Client: The target is a putative ATP-dependent zinc protease domain-containing protein from Marispirochaeta.

Target sequence: MNEAKRAGWKEYVSLPELGLHRIVAKLDTGARSAALHASDILVYDSPGGPRVAFTVFPHRGLSGSGTRCTAPLVDRREVTNSGGAVQVRYIISTLLVLGSEAWTAEISLTDRTRMRYPMLLGRATLGDRFLVDPGRSYLMKRRKGKTQ

Starting minibinder: QNPELEEDIERFRNRPNAQEILRKLTSSPEFKEVAKEAMENLGITEEDVKEATKSPEGLLMFLAKVYQKALKEGDYDVLDLVIEFADKVLDAI

Computed backbone of the complex, before any changes:
């Protein structure tokens, strides 16, 4: 049985299949699932099934025009916002890298322009891989030249 | 213009101790390392660094400039440094 790694309440993650390098994710055990802030979301058909294109600003104001990403669309869900309007949430599946752990995660795309951090990782995404330290951040970062 | 950059500038300006925060950040070893590596590798000038120390807007504009040059040139070592320092700035404001 592998011992769970200790992570800070926020960490850098990478989504290499999306071309997203070292974005900040909040590790929020009060949430169930993962969310990624994205804009300009477009669903389209491809030979391998439906896909979604979207724009991510991985480092807030530093990111300029952002990064345009595509990923398989694995689900879509309707949710009702606080104003009673129905909004569609798109779910993608992609490789997530956090510290030494890498796994395929389902991530909801959300357009939440007031989020301080571009990504949130809930308890279903974290699984039993991590113990979250609420008093620490960036415990799993590595700064070793050109790796990553 | 990136609206998140303008939002962060305004939040920094509105801190009651903004000038003390700016001084601490721009005198920190982390800022000095970003500035040094950006000058050595990305054509960032000493004048650019001096402007970064003068105001909240100056600092945030400088970090965006370094980030975008590092990304365009594929300098991931400098890119990592500026990402990490920018997070420290955003946490302080």

Consultant: All structures and binding effects here are computed rather than measured, so they may be mistaken.

Client: The first design is I83N. In the binder's sixth helix, I83 rests against target Y12 and H59. Is the swap a help, a hindrance, or neither?

Consultant: A predicted hindrance. N83 keeps both neighbors and hydrogen bonds to H59, but binder Y67 loses its own bond to that histidine. The new bond may merely replace an old one, while nonpolar surface is given up. The starting sequence remains the working design.

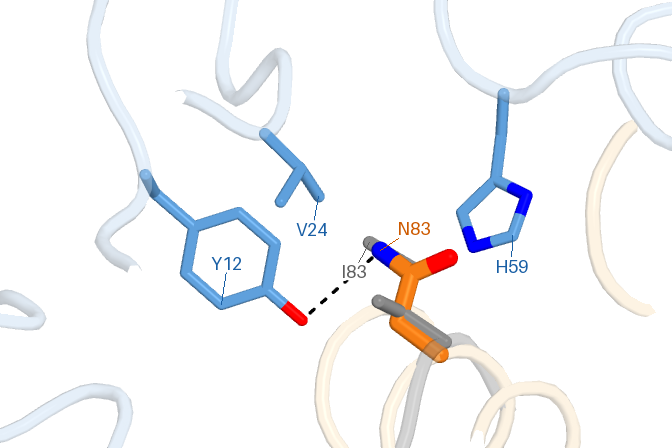
I83N near target Y12, V24 and H59, with the old binder overlaid on the new pose, the old side chain gray, the new one orange and target residues blue. These views use one predicted model apiece and draw its polar contacts as dashes; the discussion ignores those that don't recur across predictions.

Client: What do L5M, K32Q and E33K together do to affinity? L5, in the first helix, touches target G61, while K32 and E33, in the third, have no lasting target contact.

Consultant: They leave predicted affinity about where it was. M5 meets G61 as leucine did, and the other two stay out of the interface. None is kept.

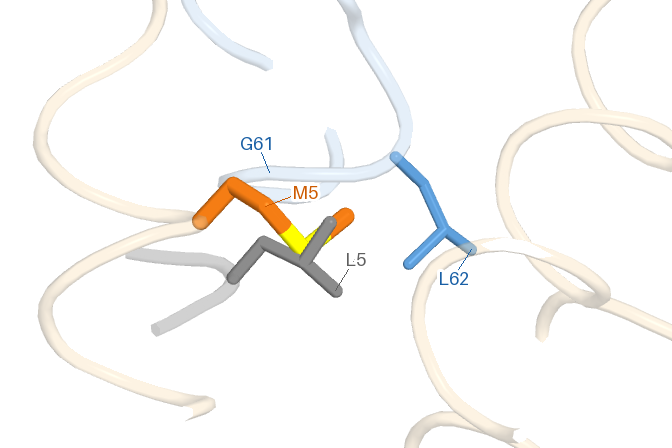
L5M beside target G61 and L62.

Client: Is binding lost with P3F, E4S and D8F, all in the first helix? P3 has no regular partner, E4 lies against target R60, and D8 forms a salt bridge with it.

Consultant: Yes, predicted binding declines. The binder shifts: F3 makes a backbone hydrogen bond to target G61, S4 only grazes G61, and F8 lies on R60 and G61. Removing two acids near an arginine may be costly, especially as binder E7 also loses its bridge to R60, but no single swap can be blamed.

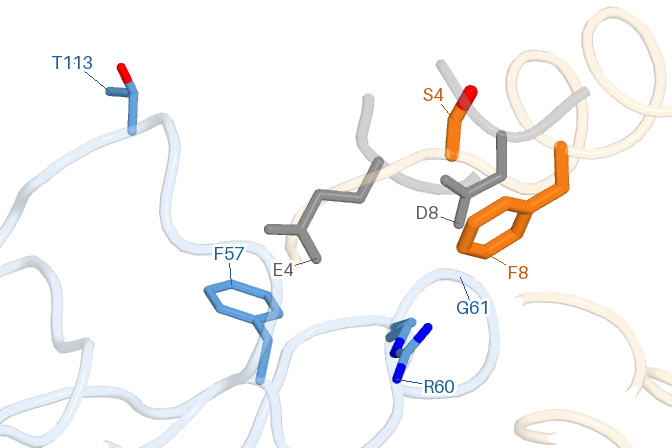
D8F and E4S near target F57, R60, G61 and T113.

Client: L90, in the sixth helix, just brushes target R60 and R116. Up, down, or flat: how does L90E affect binding?

Consultant: Flat, in the prediction. E90 gains a salt bridge and a backbone hydrogen bond with R116. Perhaps these only repay the cost of drawing charged groups away from water. Leucine stays.

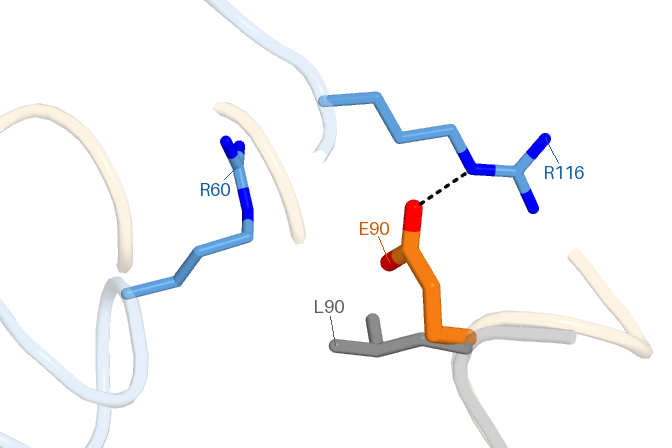
L90E with target R60 and R116.

Client: Do N2L, E4R and I83V disrupt association? N2, in the opening loop, hydrogen bonds to the target backbone at R60, G61 and G64. E4 touches R60, and I83 touches Y12 and H59.

Consultant: Yes, association is predicted to suffer. There is no reliable pose from which to read contacts. Leucine cannot make asparagine's side-chain hydrogen bonds, arginine might repel target R60, and valine is smaller than isoleucine, but those are only possible causes.

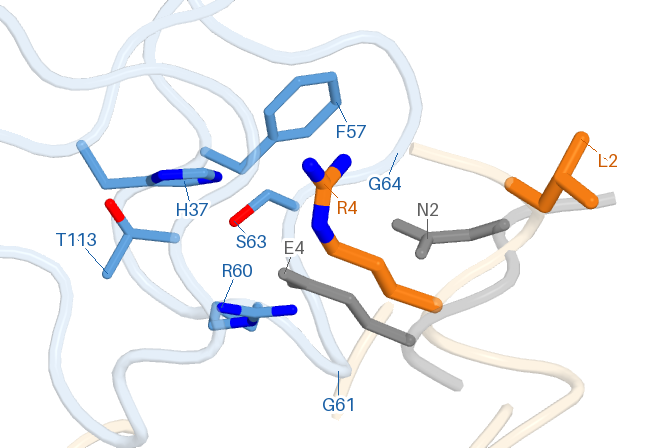
E4R and N2L, with target residues including F57, R60, G61 and G64.

Client: Is I83L alone, at that same site against target Y12 and H59, a poorer binder than the working design?

Consultant: Yes, a poorer one by prediction, and its placement is uncertain too. Leucine is isoleucine's isomer, so nonpolar character alone seems insufficient here. Branching may matter, though no dependable contacts are available to show how.

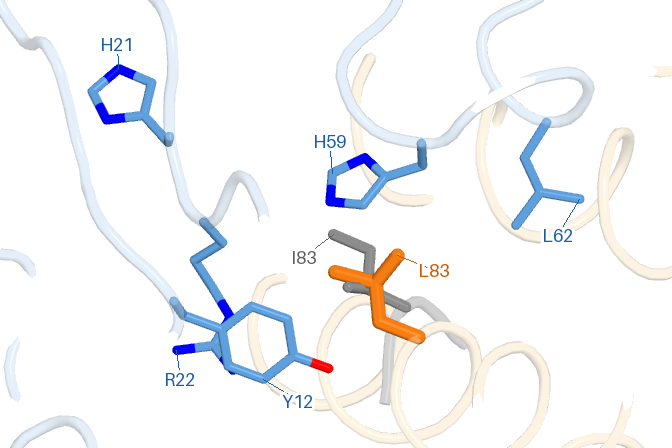
I83L, with target residues including Y12, R22 and H59.

Client: A86, also in the sixth helix, touches target L62. What is your verdict on A86Y: help, hindrance, or neither?

Consultant: A help, as modelled. Y86 keeps L62, reaches target R60 and hydrogen bonds to the backbone of G61. Binder D87 adds a backbone hydrogen bond with target R116, although E7 loses its bridge to R60. Tyrosine probably suits this loop because its ring fills space that alanine leaves open and its hydroxyl can bond to exposed backbone. A86Y joins the working design.

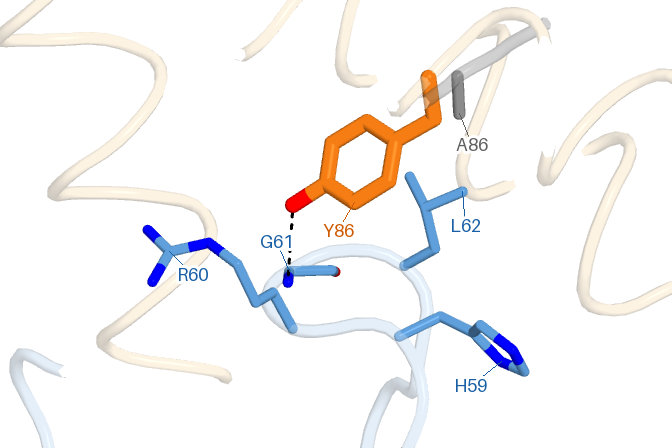
A86Y against target H59, R60, G61 and L62.

Client: In the fifth helix, Q68 hydrogen bonds to the backbone of target L62 and S63. What does Q68E do to affinity?

Consultant: It leaves computed affinity roughly alone. E68 has no persistent target contact, while binder L90 picks up target R60. Either the lost bonds contribute little or the new contact offsets them. Glutamine stays.

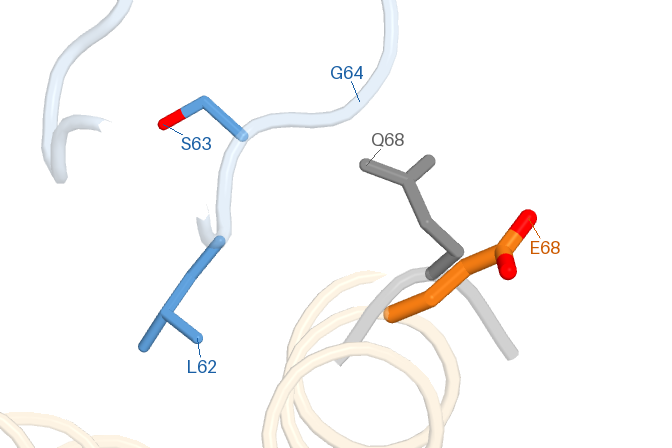
Q68E near target L62, S63 and G64.

Client: Is binding lost if I83, still against target Y12 and H59, is swapped for tyrosine in I83Y?

Consultant: No, it is predicted to be preserved. Y83 keeps both contacts and adds target V24. Elsewhere, binder L90 gains target R60 and binder A64 loses target L62. There is apparently room for a ring, but no net reward, so the swap is not adopted.

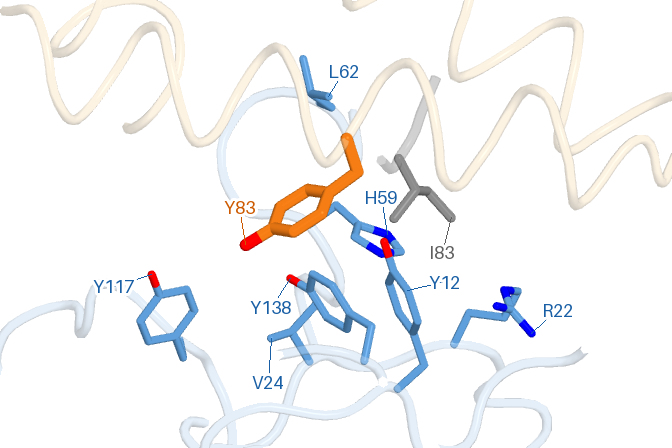
I83Y among target residues including Y12, V24 and H59.

Client: D80, in the sixth helix, forms a salt bridge with target R22. Is binding up, down, or flat with D80K?

Consultant: Down, the prediction says. K80 still touches R22, but now two positive charges sit together. Further along the helix, E84 loses its bridge to target K141, and D87 loses its bridge and hydrogen bond to target R116. Repulsion plausibly unsettles this acidic face of the binder.

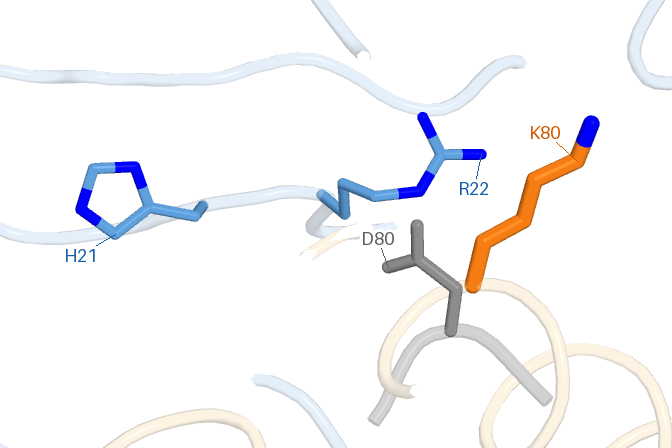
D80K beside target H21 and R22.

Client: Does L5Y disrupt association? L5 lies on target G61.

Consultant: No, modelled association is essentially unaffected. Y5 lies on G61 too. Since methionine was also tolerated, extra bulk seems to find nothing more to grip. L5 stays.

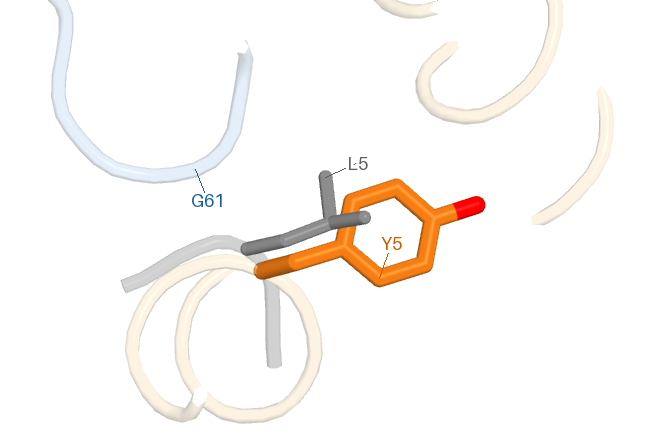
L5Y next to target G61.

Client: Next come N2V, L79F and L90I. N2 bonds to the backbone of target R60 and G64 and touches G61. L79, in the sixth helix, has no consistent partner, and L90 leans on target R116. Is this a poorer binder than the working design?

Consultant: Yes, it is expected to be poorer. F79 reaches target H59, but V2 loses the hydrogen bonds and I90 scarcely meets R60 or R116. Binder D87 gains a bond to target Y12 while losing its bridges to K10 and R116. Both designs that replace N2 fare worse, hinting that its amide matters, though neither tests it alone.

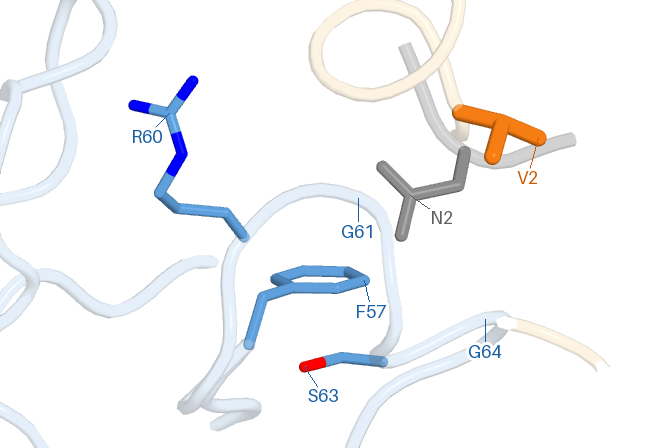
N2V near target F57, R60, G61, S63 and G64.

Client: How about E4M, L79A and I83N together? E4 touches target R60, L79 has no settled contact, and I83 sits on target Y12 and H59. Help, hindrance, or neither?

Consultant: A large predicted help. M4 spreads across target H37, F57 and R60, and binder P3 now meets F57 too. A79 only skims target R22, while N83 hydrogen bonds to target Y12 and Y138. Methionine's flexible nonpolar chain probably suits that aromatic patch. I83N alone was unfavorable in the starting sequence, so its effect may depend on its neighbors, or the other swaps may outweigh it. The credit belongs to the set, and all three enter the working design.

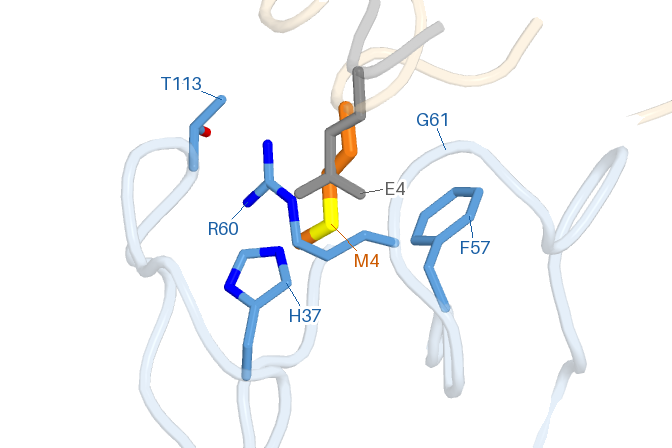
E4M against target H37, F57, R60, G61 and T113.

Client: E7, in the first helix, now lies against target R114 and forms a salt bridge with it. What does E7F do to affinity?

Consultant: It raises predicted affinity. F7 stays against R114 without the bridge, and an aromatic ring can pair well with arginine's flat, charged end. Other contacts rearrange: binder N2, D77 and N83 gain hydrogen bonds to target S63, G145 and R60 respectively, while N2 loses its bond to G64, D8 its bridge to R60, and Y67 its bond to H59. The ring may therefore be only part of the reason. E7F is carried forward.

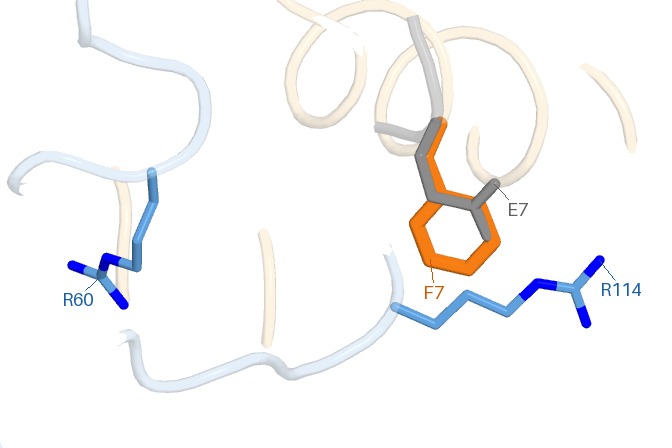
E7F with target R60 and R114.

Client: Y76, in the sixth helix, rests on target R22 and Q148. Is binding lost with Y76R?

Consultant: Yes, predicted binding falls sharply. R76 finds no stable partner, and binder A64 and Q68 lose their packing against target L62 and S63, despite a few gains around the first helix. The likely problem is trading a ring that can lie against R22 for a charge that repels it. Y76 stays.

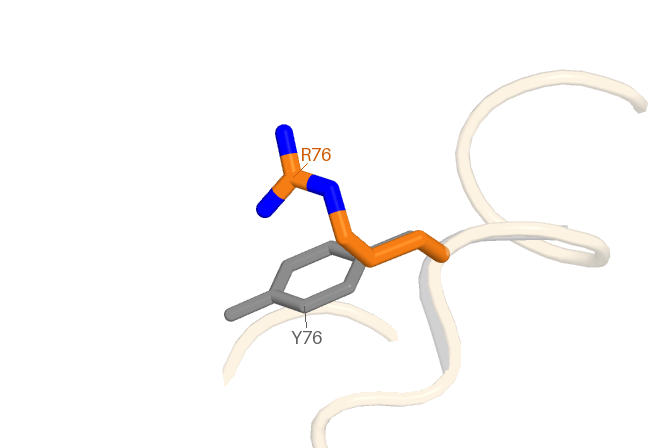
Y76R, with the old binder overlaid on the new pose and no target residue near enough to draw.

Client: Q1, at the binder's tip, lightly touches target F57 and S65. Up, down, or flat for Q1L?

Consultant: Flat, as computed. L1 hardly reaches F57, and binder D77 loses contact with target K144 and G145. The tip seems too peripheral to matter much, so the swap is dropped.

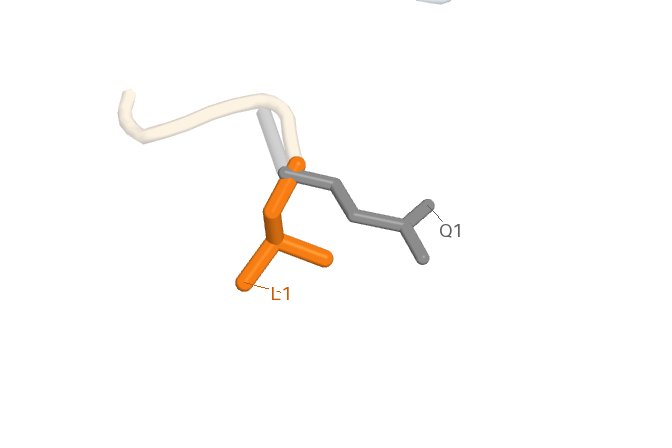
Q1L, with no target residue close enough to be shown.

Client: Which design is best overall?

Consultant: The one carrying E4M, E7F, L79A, I83N and A86Y. It is predicted to bind far better than the start, with a confidently modelled interface.

Final sequence: QNPMLEFDIERFRNRPNAQEILRKLTSSPEFKEVAKEAMENLGITEEDVKEATKSPEGLLMFLAKVYQKALKEGDYDVADLVNEFYDKVLDAI

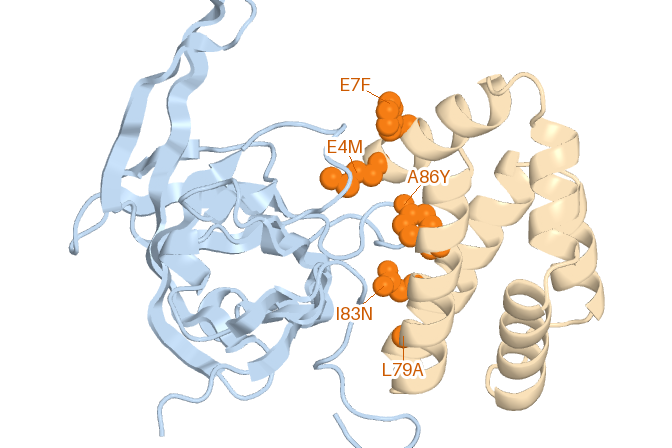
The whole final complex, with the target pale blue, the binder pale orange and side chains that differ from the start as orange spheres.

Client: So what does this target want from a binder?

Consultant: The predictions favor a close fit around the target's loop from F57 to G64. Binder Y86 covers it and bonds to its backbone, N2 adds an amide for further backbone bonds, and P3, M4, A64 and Y67 supply packing. They also favor aromatic rings against target arginines, with F7 on R114 and Y76 on R22.

Along the sixth helix, the preferred design sets acids against the target's positive charges: D80 against R22, E84 against K141, D87 against K10 and R60, and D91 against R116. Position 83 depends on context, with asparagine bonding to target Y12 and Y138 in the company of M4, A79 and Y86.

The predictions argue against positive charges at binder positions 76 and 80, against leucine at 83 in the starting context and, less certainly, against nonpolar replacements for N2. The swaps tried alone at 1, 5, 68 and 90 change little, so an added bond or a bigger side chain need not improve predicted binding.